User: The target is Immunity protein 50, from Pseudomonadota.

Target sequence: MAKDKLDILSHLFNQIGVELVDIVGGDPDGIFLYVEIGEGWISPNIFKDEGDQIRYLDDNETLSDLLWEAWYAESDEGGIKRWSIMEYEIKQGKVDISFRFPDEVNVETISMDRRQTALRARFGDKPVVYPPMPEGAFELKP

Starting minibinder sequence: GQLTPDQFRSALDMAMEYVKEYMPDTEESRELIRRLQQFSRQFEKNASDDDLSDEERDEKLEDLQDRFEKLLEEYNLYTPKFYILPVLN

A model of the two together, with the target as the first chain:
């Protein structure tokens, strides 16, 4: 049972990496995915080190679906808690994934401060550049 | 929870419209709109998920409301009054 779960999770995290490379395009070195997640809420945020700056890229439904699948696959056989923060980095041909669980996160901190701390640890003071303000209508219907 | 799904959707729509129509186009506002879009997508996924019980749906909505309020505070928006006033009128 635990062995089958590890195989499933390994496959999912590989698929997440493939999707990240597809989203970013070009050189996968310096890709960093920062995820905060909980019941009914996910915030995946993609960053790419471009040397002098960090580019933010919008997630897509495929990535979010893979993250949800991985998050639920962590459920609860044997009472295992699910992670609430994932940091997924591709650097120098290696994938490094780390997790924090709810009891390891200070609820008094703000999500943006946690993310900025993670970015600073990996990229220092490089500025983050976001895509332009969307011009299209915000899709309001289901 | 405190808000119905329709009230929460209206609050999200008002917040996104405010960012687009009234905030200057800066890196901060570009970041904020992405965060709001993530909330909107998650809300709609939860609302359309037929596998959720009414209790689970309410619980997820309450969590989204709490997270949304914290997000607006991070950006120094007038969270309770801005957020509540549009849906109460």
């Amino acid at each position: 049972m635990a062995k089958d779960k590890l195989d499933i999770l390994s496959h999912l995290f590989n698929q997440i990496g493939v999707e990240l490379v597809d989203i970013v395009g070009g050189d996968p070195d310096g890709i960093f995915l920062y995820v905060e997640i909980g019941e009914g809420w996910i915030s995946p945020n993609i960053f790419k080190d471009e040397g002098d700056q960090i580019r933010y890229l919008d997630d897509n439904e495929t990535l979010s679906d893979l993250l949800w699948e991985a998050w639920y696959a962590e459920s609860d056989e044997g009472g295992i808690k699910r992670w609430s923060i994932m940091e997924y980095e591709i650097k120098q041909g290696k994938v490094d994934i780390s997790f924090r669980f709810p009891d390891e996160v200070n609820v008094e901190t703000i999500s943006m401060d946690r993310r900025q701390t993670a970015l600073r640890a990996r990229f220092g003071d490089k500025p983050v550049v976001y895509p332009p303000m969307p011009e299209g209508a915000f899709e309001l219907k289901p | 929870g405190q808000l119905t799904p329709d009230q929460f959707r209206s609050a999200l729509d008002m917040a996104m419209e405010y960012v687009k129509e009234y905030m200057p186009d800066t890196e901060e506002s570009r970041e904020l709109i992405r965060r709001l879009q993530q909330f909107s997508r998650q809300f709609e996924k939860n609302a359309s998920d037929d596998d959720l019980s009414d209790e689970e749906r309410d619980e997820k909505l309450e969590d989204l409301q709490d997270r949304f309020e914290k997000l607006l505070e991070e950006y120094n928006l007038y969270t309770p009054k801005f957020y509540i006033l549009p849906v109460l009128n």

Reply: All structures and binding effects here are model predictions, so experiments might show something different.

User: Claim: the E27K variant and the starting design bind the target about equally. True or false?

Reply: False; the variant is predicted to bind worse. Glu27, in the binder's second helix, hydrogen-bonds to the backbone of the target's Tyr130. Lysine reverses the charge and cannot accept a hydrogen bond, which may explain the loss, though its own contacts are unknown because the variant has no reliable placement.

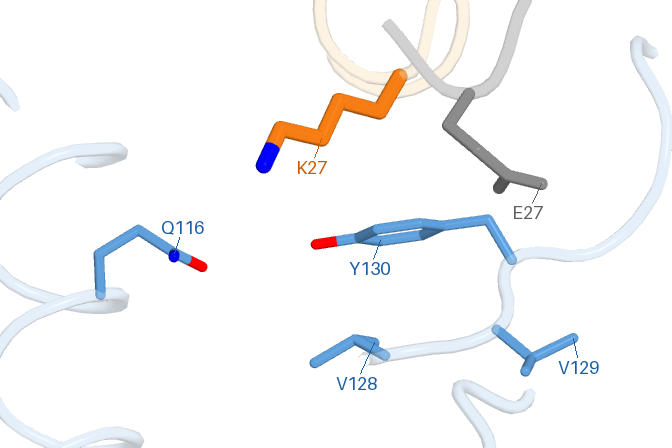
E27K near the target's Val129 and Tyr130, with the old side chain gray, the new one orange and target residues blue. Each close-up shows one of several predicted models, with close polar atoms joined by dashes; a bond that most other predictions lack is treated as absent in the text.

User: Give me a call on M16V: keep, cut, or indifferent?

Reply: Cut; predicted binding worsens. Met16, in the binder's first helix, only grazes the target's Leu140, and the variant's position is uncertain. So faint a contact explains little, but valine's branching may suit the helix poorly.

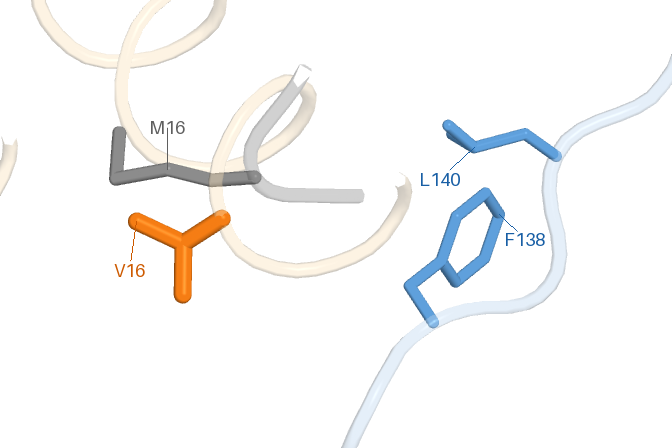
M16V with the target's Phe138 and Leu140.

User: Does D25L do anything to binding at all?

Reply: Yes, it is predicted to weaken it. Asp25 sits in a binder loop and just brushes the target's Met133. Leucine yields no dependable model of the complex, so contacts leave the cause open.

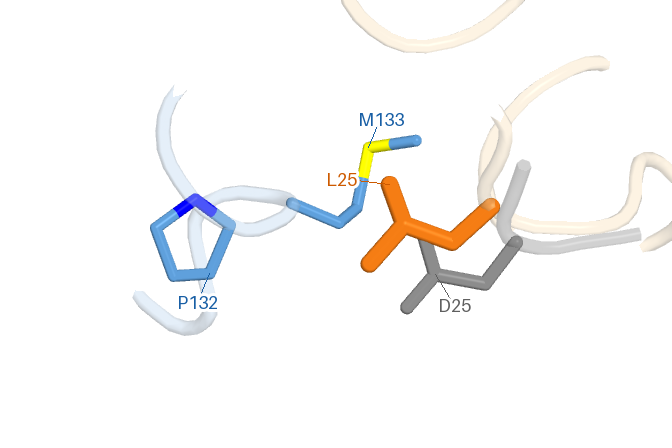
D25L, overlaid on the earlier design's pose, with the target's Pro132 and Met133.

User: Is the R35F variant better, worse, or the same as the starting design?

Reply: Far better, by prediction. Arg35, in the binder's second helix, hardly reaches the target's Ser111 and Met112, whereas phenylalanine rests against both and against Trp41. The ring probably suits this partly nonpolar patch, and it removes a positive charge near the target's Arg115. This variant becomes the working design.

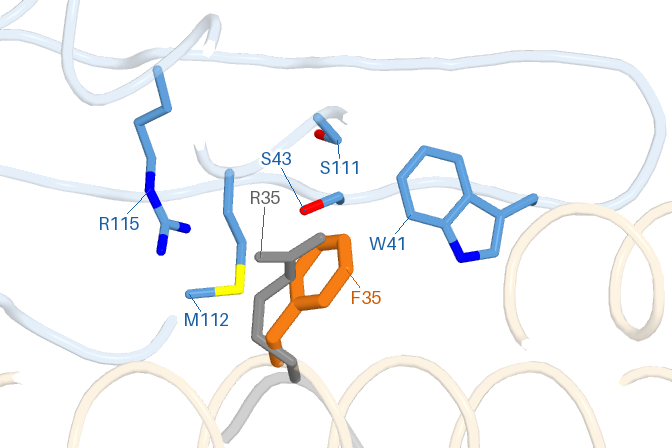
R35F among the target's Trp41, Ser111, Met112 and Arg115.

User: Claim: the R41Q variant and the working design bind about equally. True or false?

Reply: False; the variant is expected to bind far worse. Arg41, in the binder's second helix, forms a salt bridge with the target's Asp59. Neutral glutamine cannot supply that pairing, and the variant cannot be placed with confidence, suggesting that the bridge is an anchor. Arg41 stays.

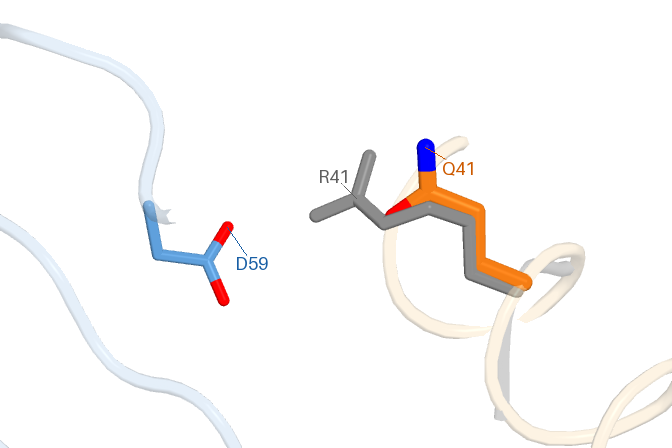
R41Q, overlaid on the earlier design's pose, with the target's Asp59.

User: Your call on D63N: keep, cut, or indifferent?

Reply: Keep; modelled binding improves. Asp63, in the binder's third helix, only skims the target's Glu39 and Trp41, while asparagine hydrogen-bonds to the Glu39 backbone. It likely helps by adding a donor and removing a negative charge beside an acidic residue. The binder's Gln42 also gains a hydrogen bond to the target's Trp68, and its Phe35 trades the target's Trp41 and Met112 for Arg115. The working design now carries R35F/D63N.

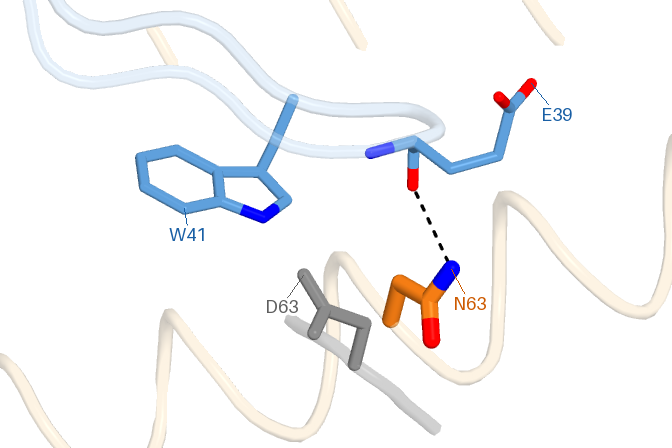
D63N with the target's Glu39 and Trp41.

User: Does I33F do anything to binding?

Reply: Yes, it strengthens it in the prediction. Both isoleucine and phenylalanine, in the binder's second helix, lie against the target's Met133 and Pro134, so the broader ring may simply cover this nonpolar stretch better. Elsewhere, the binder's Arg67 gains a salt bridge with the target's Glu36, while its Val19 and Lys20 lose touch with Met133. The swap joins the working design.

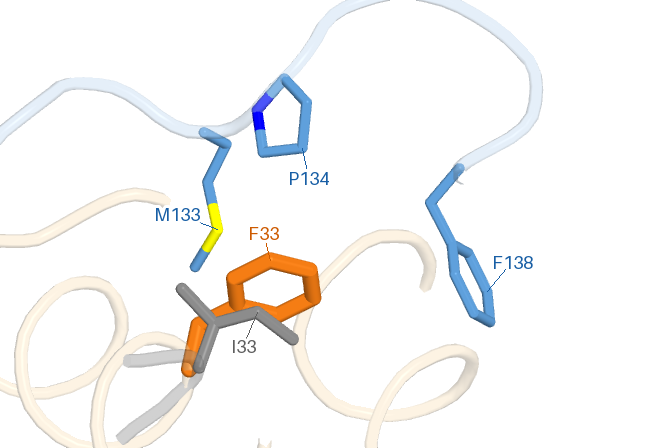
I33F with the target's Met133, Pro134 and Phe138.

User: Is the N63W variant better, worse, or the same as the working design?

Reply: Much worse, as computed. Tryptophan leans on the target's Trp41 but gives up asparagine's hydrogen bond to the backbone of the target's Glu39. Added aromatic contact apparently cannot replace that bond, so the binder retains Asn63.

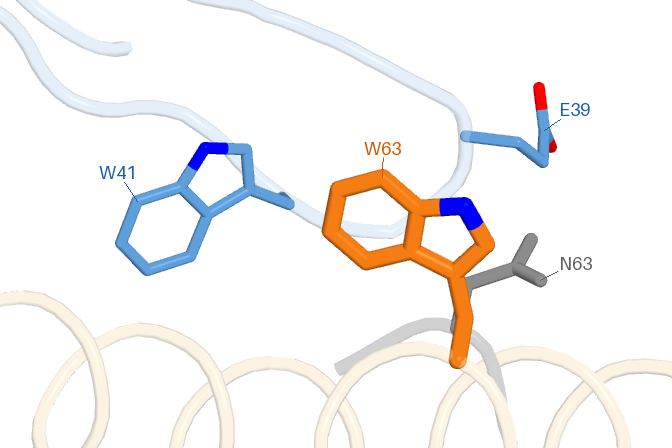
N63W with the target's Glu39 and Trp41.

User: Claim: the L64F variant and the working design bind about equally. True or false?

Reply: False; predicted binding is weaker. Leucine and phenylalanine both meet the target's Trp41 from the binder's third helix. However, the binder's Gln38 loses its hydrogen bond to the target's Asn45, and its Arg67 loses the bridge to the target's Glu36. The larger ring may nudge the interface out of register, and Leu64 stays.

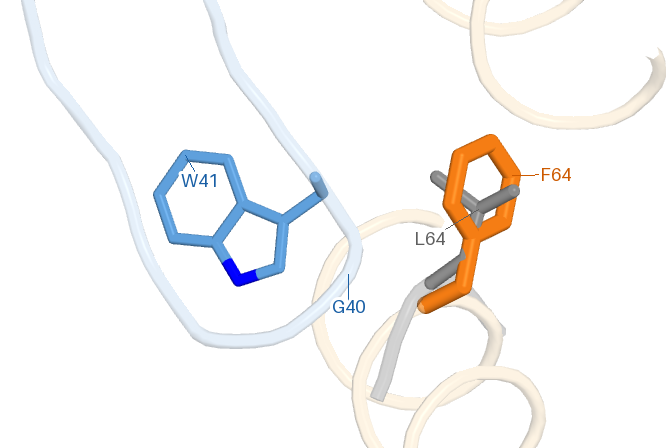
L64F with the target's Gly40 and Trp41.

User: Keep, cut, or indifferent on E74Q?

Reply: Cut; computed binding worsens. Glu74, in the binder's third helix, touches the target's Ile110 and Ser111 and hydrogen-bonds to the Ser111 backbone. Glutamine keeps only the Ile110 contact. The two are similar in size, so the charged carboxylate is probably the better acceptor here.

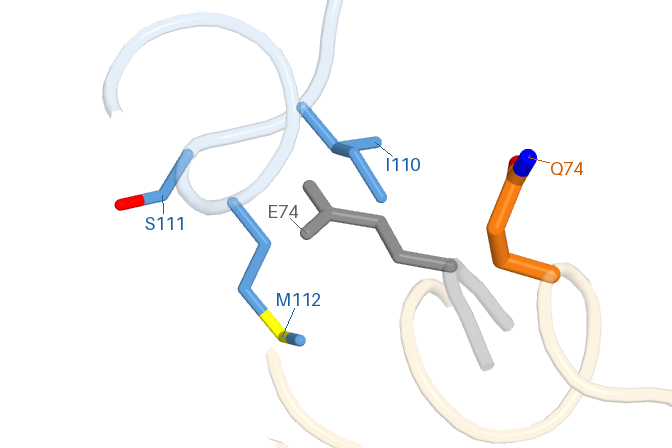
E74Q with the target's Ile110, Ser111 and Met112.

User: Does K45A affect binding at all?

Reply: Yes, it is expected to weaken it. Lys45, in the binder's second helix, makes a salt bridge with the target's Asp65. Alanine is short and uncharged and makes no lasting contact, so the lost bridge is the likely cause. The swap is dropped.

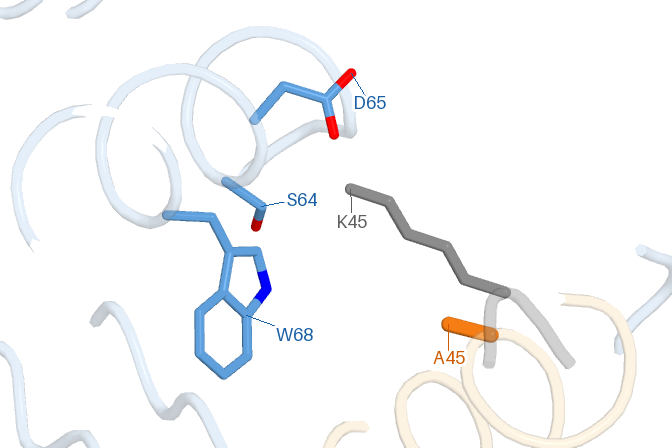
K45A with the target's Ser64, Asp65 and Trp68.

User: Is the N63Q variant better, worse, or the same as the working design?

Reply: Far worse, in the prediction. Glutamine has the same amide as the binder's Asn63, yet it merely grazes the target's Glu39 and misses the backbone hydrogen bond. One extra carbon seems to put the amide in the wrong place, so asparagine stays.

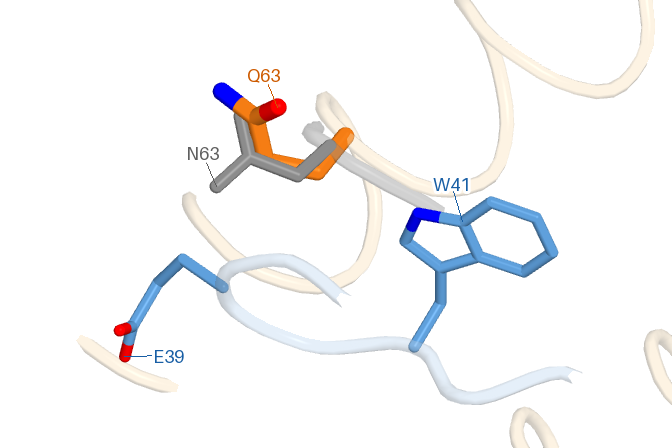
N63Q with the target's Glu39 and Trp41.

User: Claim: the M16H variant and the working design bind about equally. True or false?

Reply: True, about equally, as modelled. The binder's Met16 now lies against the target's Phe138, while histidine has no persistent partner. That contact therefore looks dispensable, which suggests valine's earlier cost had another source. With nothing gained, Met16 remains.

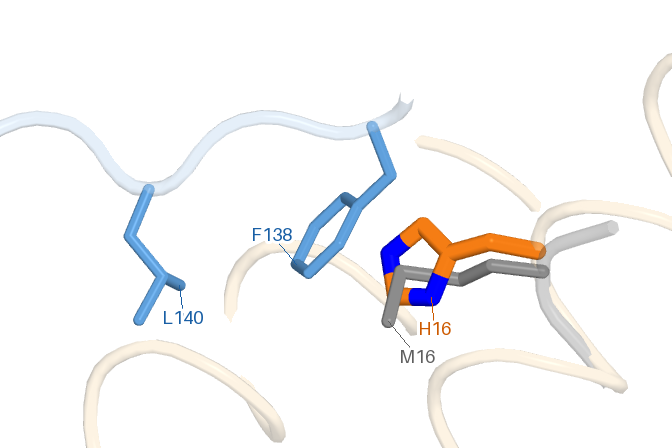
M16H with the target's Phe138 and Leu140.

User: Give me a call on N63L: keep, cut, or indifferent?

Reply: Cut; predicted binding declines. Leucine is close in size to the binder's Asn63 and still touches the target's Glu39, but it cannot hydrogen-bond to that backbone. Taken with aspartate, tryptophan and glutamine, this suggests the position needs both a donor and the right length.

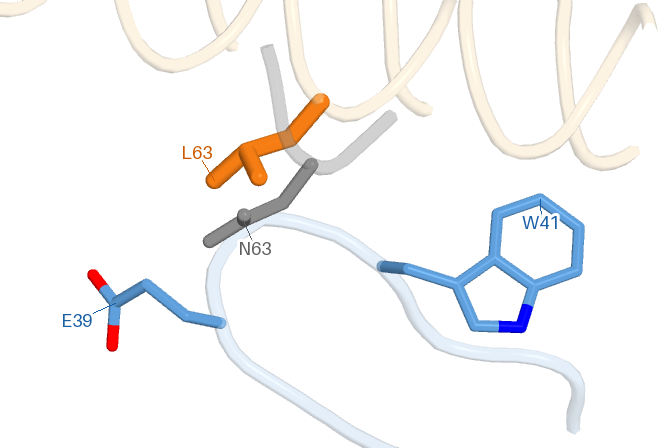
N63L with the target's Glu39 and Trp41.

User: Does K45L do anything to binding?

Reply: Yes, it weakens it in the model. Like alanine, leucine loses the salt bridge to the target's Asp65 and finds no stable contact instead. Restoring bulk does not restore predicted binding, which points to the charge of the binder's Lys45 as what matters. Lysine stays.

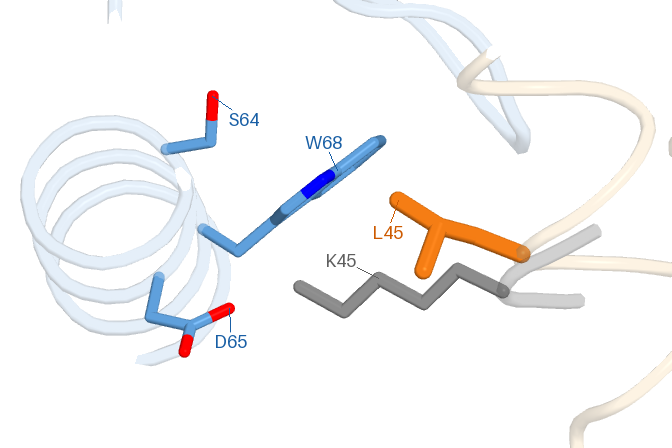
K45L with the target's Ser64, Asp65 and Trp68.

User: Is the K60Y variant better, worse, or the same as the working design?

Reply: About the same, by prediction. Lys60, in the binder's third helix, forms a salt bridge with the target's Glu39, touches Gly40 and hydrogen-bonds to Tyr72. Tyrosine lies against Glu39 and Gly40 and hydrogen-bonds to Glu39, which plausibly offsets what is lost. Lys60 is retained.

The bond between the binder's Gln42 and the target's Trp68 also disappears here, as it does in several variants predicted to be weaker, so its loss alone is a poor explanation for those results.

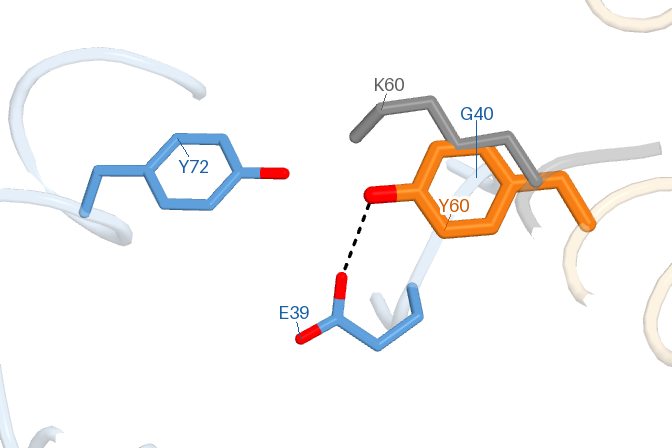
K60Y with the target's Glu39, Gly40 and Tyr72.

User: Claim: the N46S variant and the working design bind about equally. True or false?

Reply: False; the variant is predicted to bind much worse. Asn46, in the binder's second helix, hydrogen-bonds to the backbone of the target's Gly40, while serine holds no consistent contact. Its hydroxyl can form hydrogen bonds but probably falls short of this partner. Asn46 stays.

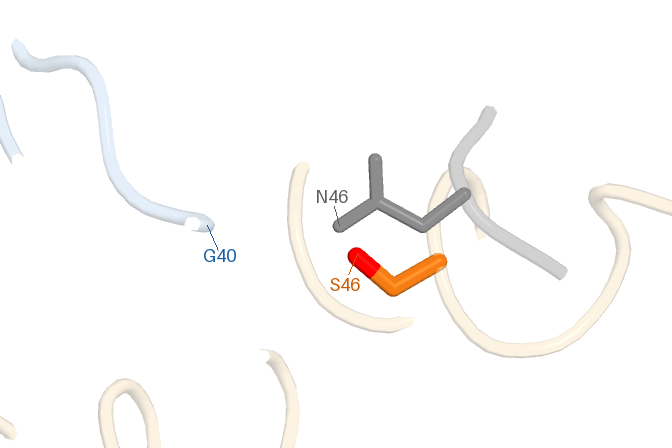
N46S with the target's Gly40.

User: Which design is best overall?

Reply: The one carrying I33F/R35F/D63N, which is predicted to bind far better than the starting design and has a confidently modelled interface.

Final sequence: GQLTPDQFRSALDMAMEYVKEYMPDTEESRELFRFLQQFSRQFEKNASDDDLSDEERDEKLENLQDRFEKLLEEYNLYTPKFYILPVLN

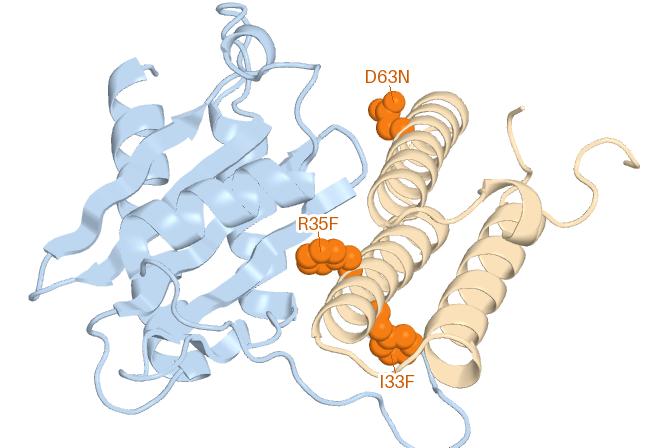
The final complex, with the target pale blue, the binder pale orange and the side chains that differ from the start as orange spheres.

User: What does this target want from a binder?

Reply: The predictions favor a binder whose second and third helices carry most of the interface. They favor positive side chains at binder positions 41 and 45, facing the target's Asp59 and Asp65, and phenylalanines at 33, against the target's Met133 and Pro134, and at 35, finally against its Asn45 and Arg115.

They also favor well-placed hydrogen bonds to the target's backbone: binder asparagines at 46 and 63 for the target's Gly40 and Glu39, and binder glutamates at 27 and 74 for its Tyr130 and Ser111. The binder's Arg34 and Gln38 make several contacts too, but no variant tests them.

There is some freedom at binder position 60, which accepts tyrosine, and at 16, which accepts histidine. The predictions argue against valine at 16, leucine at 25, phenylalanine at 64, removing or reversing the charge at 27, 41, 45 or 74, and changing the reach or chemistry of either asparagine.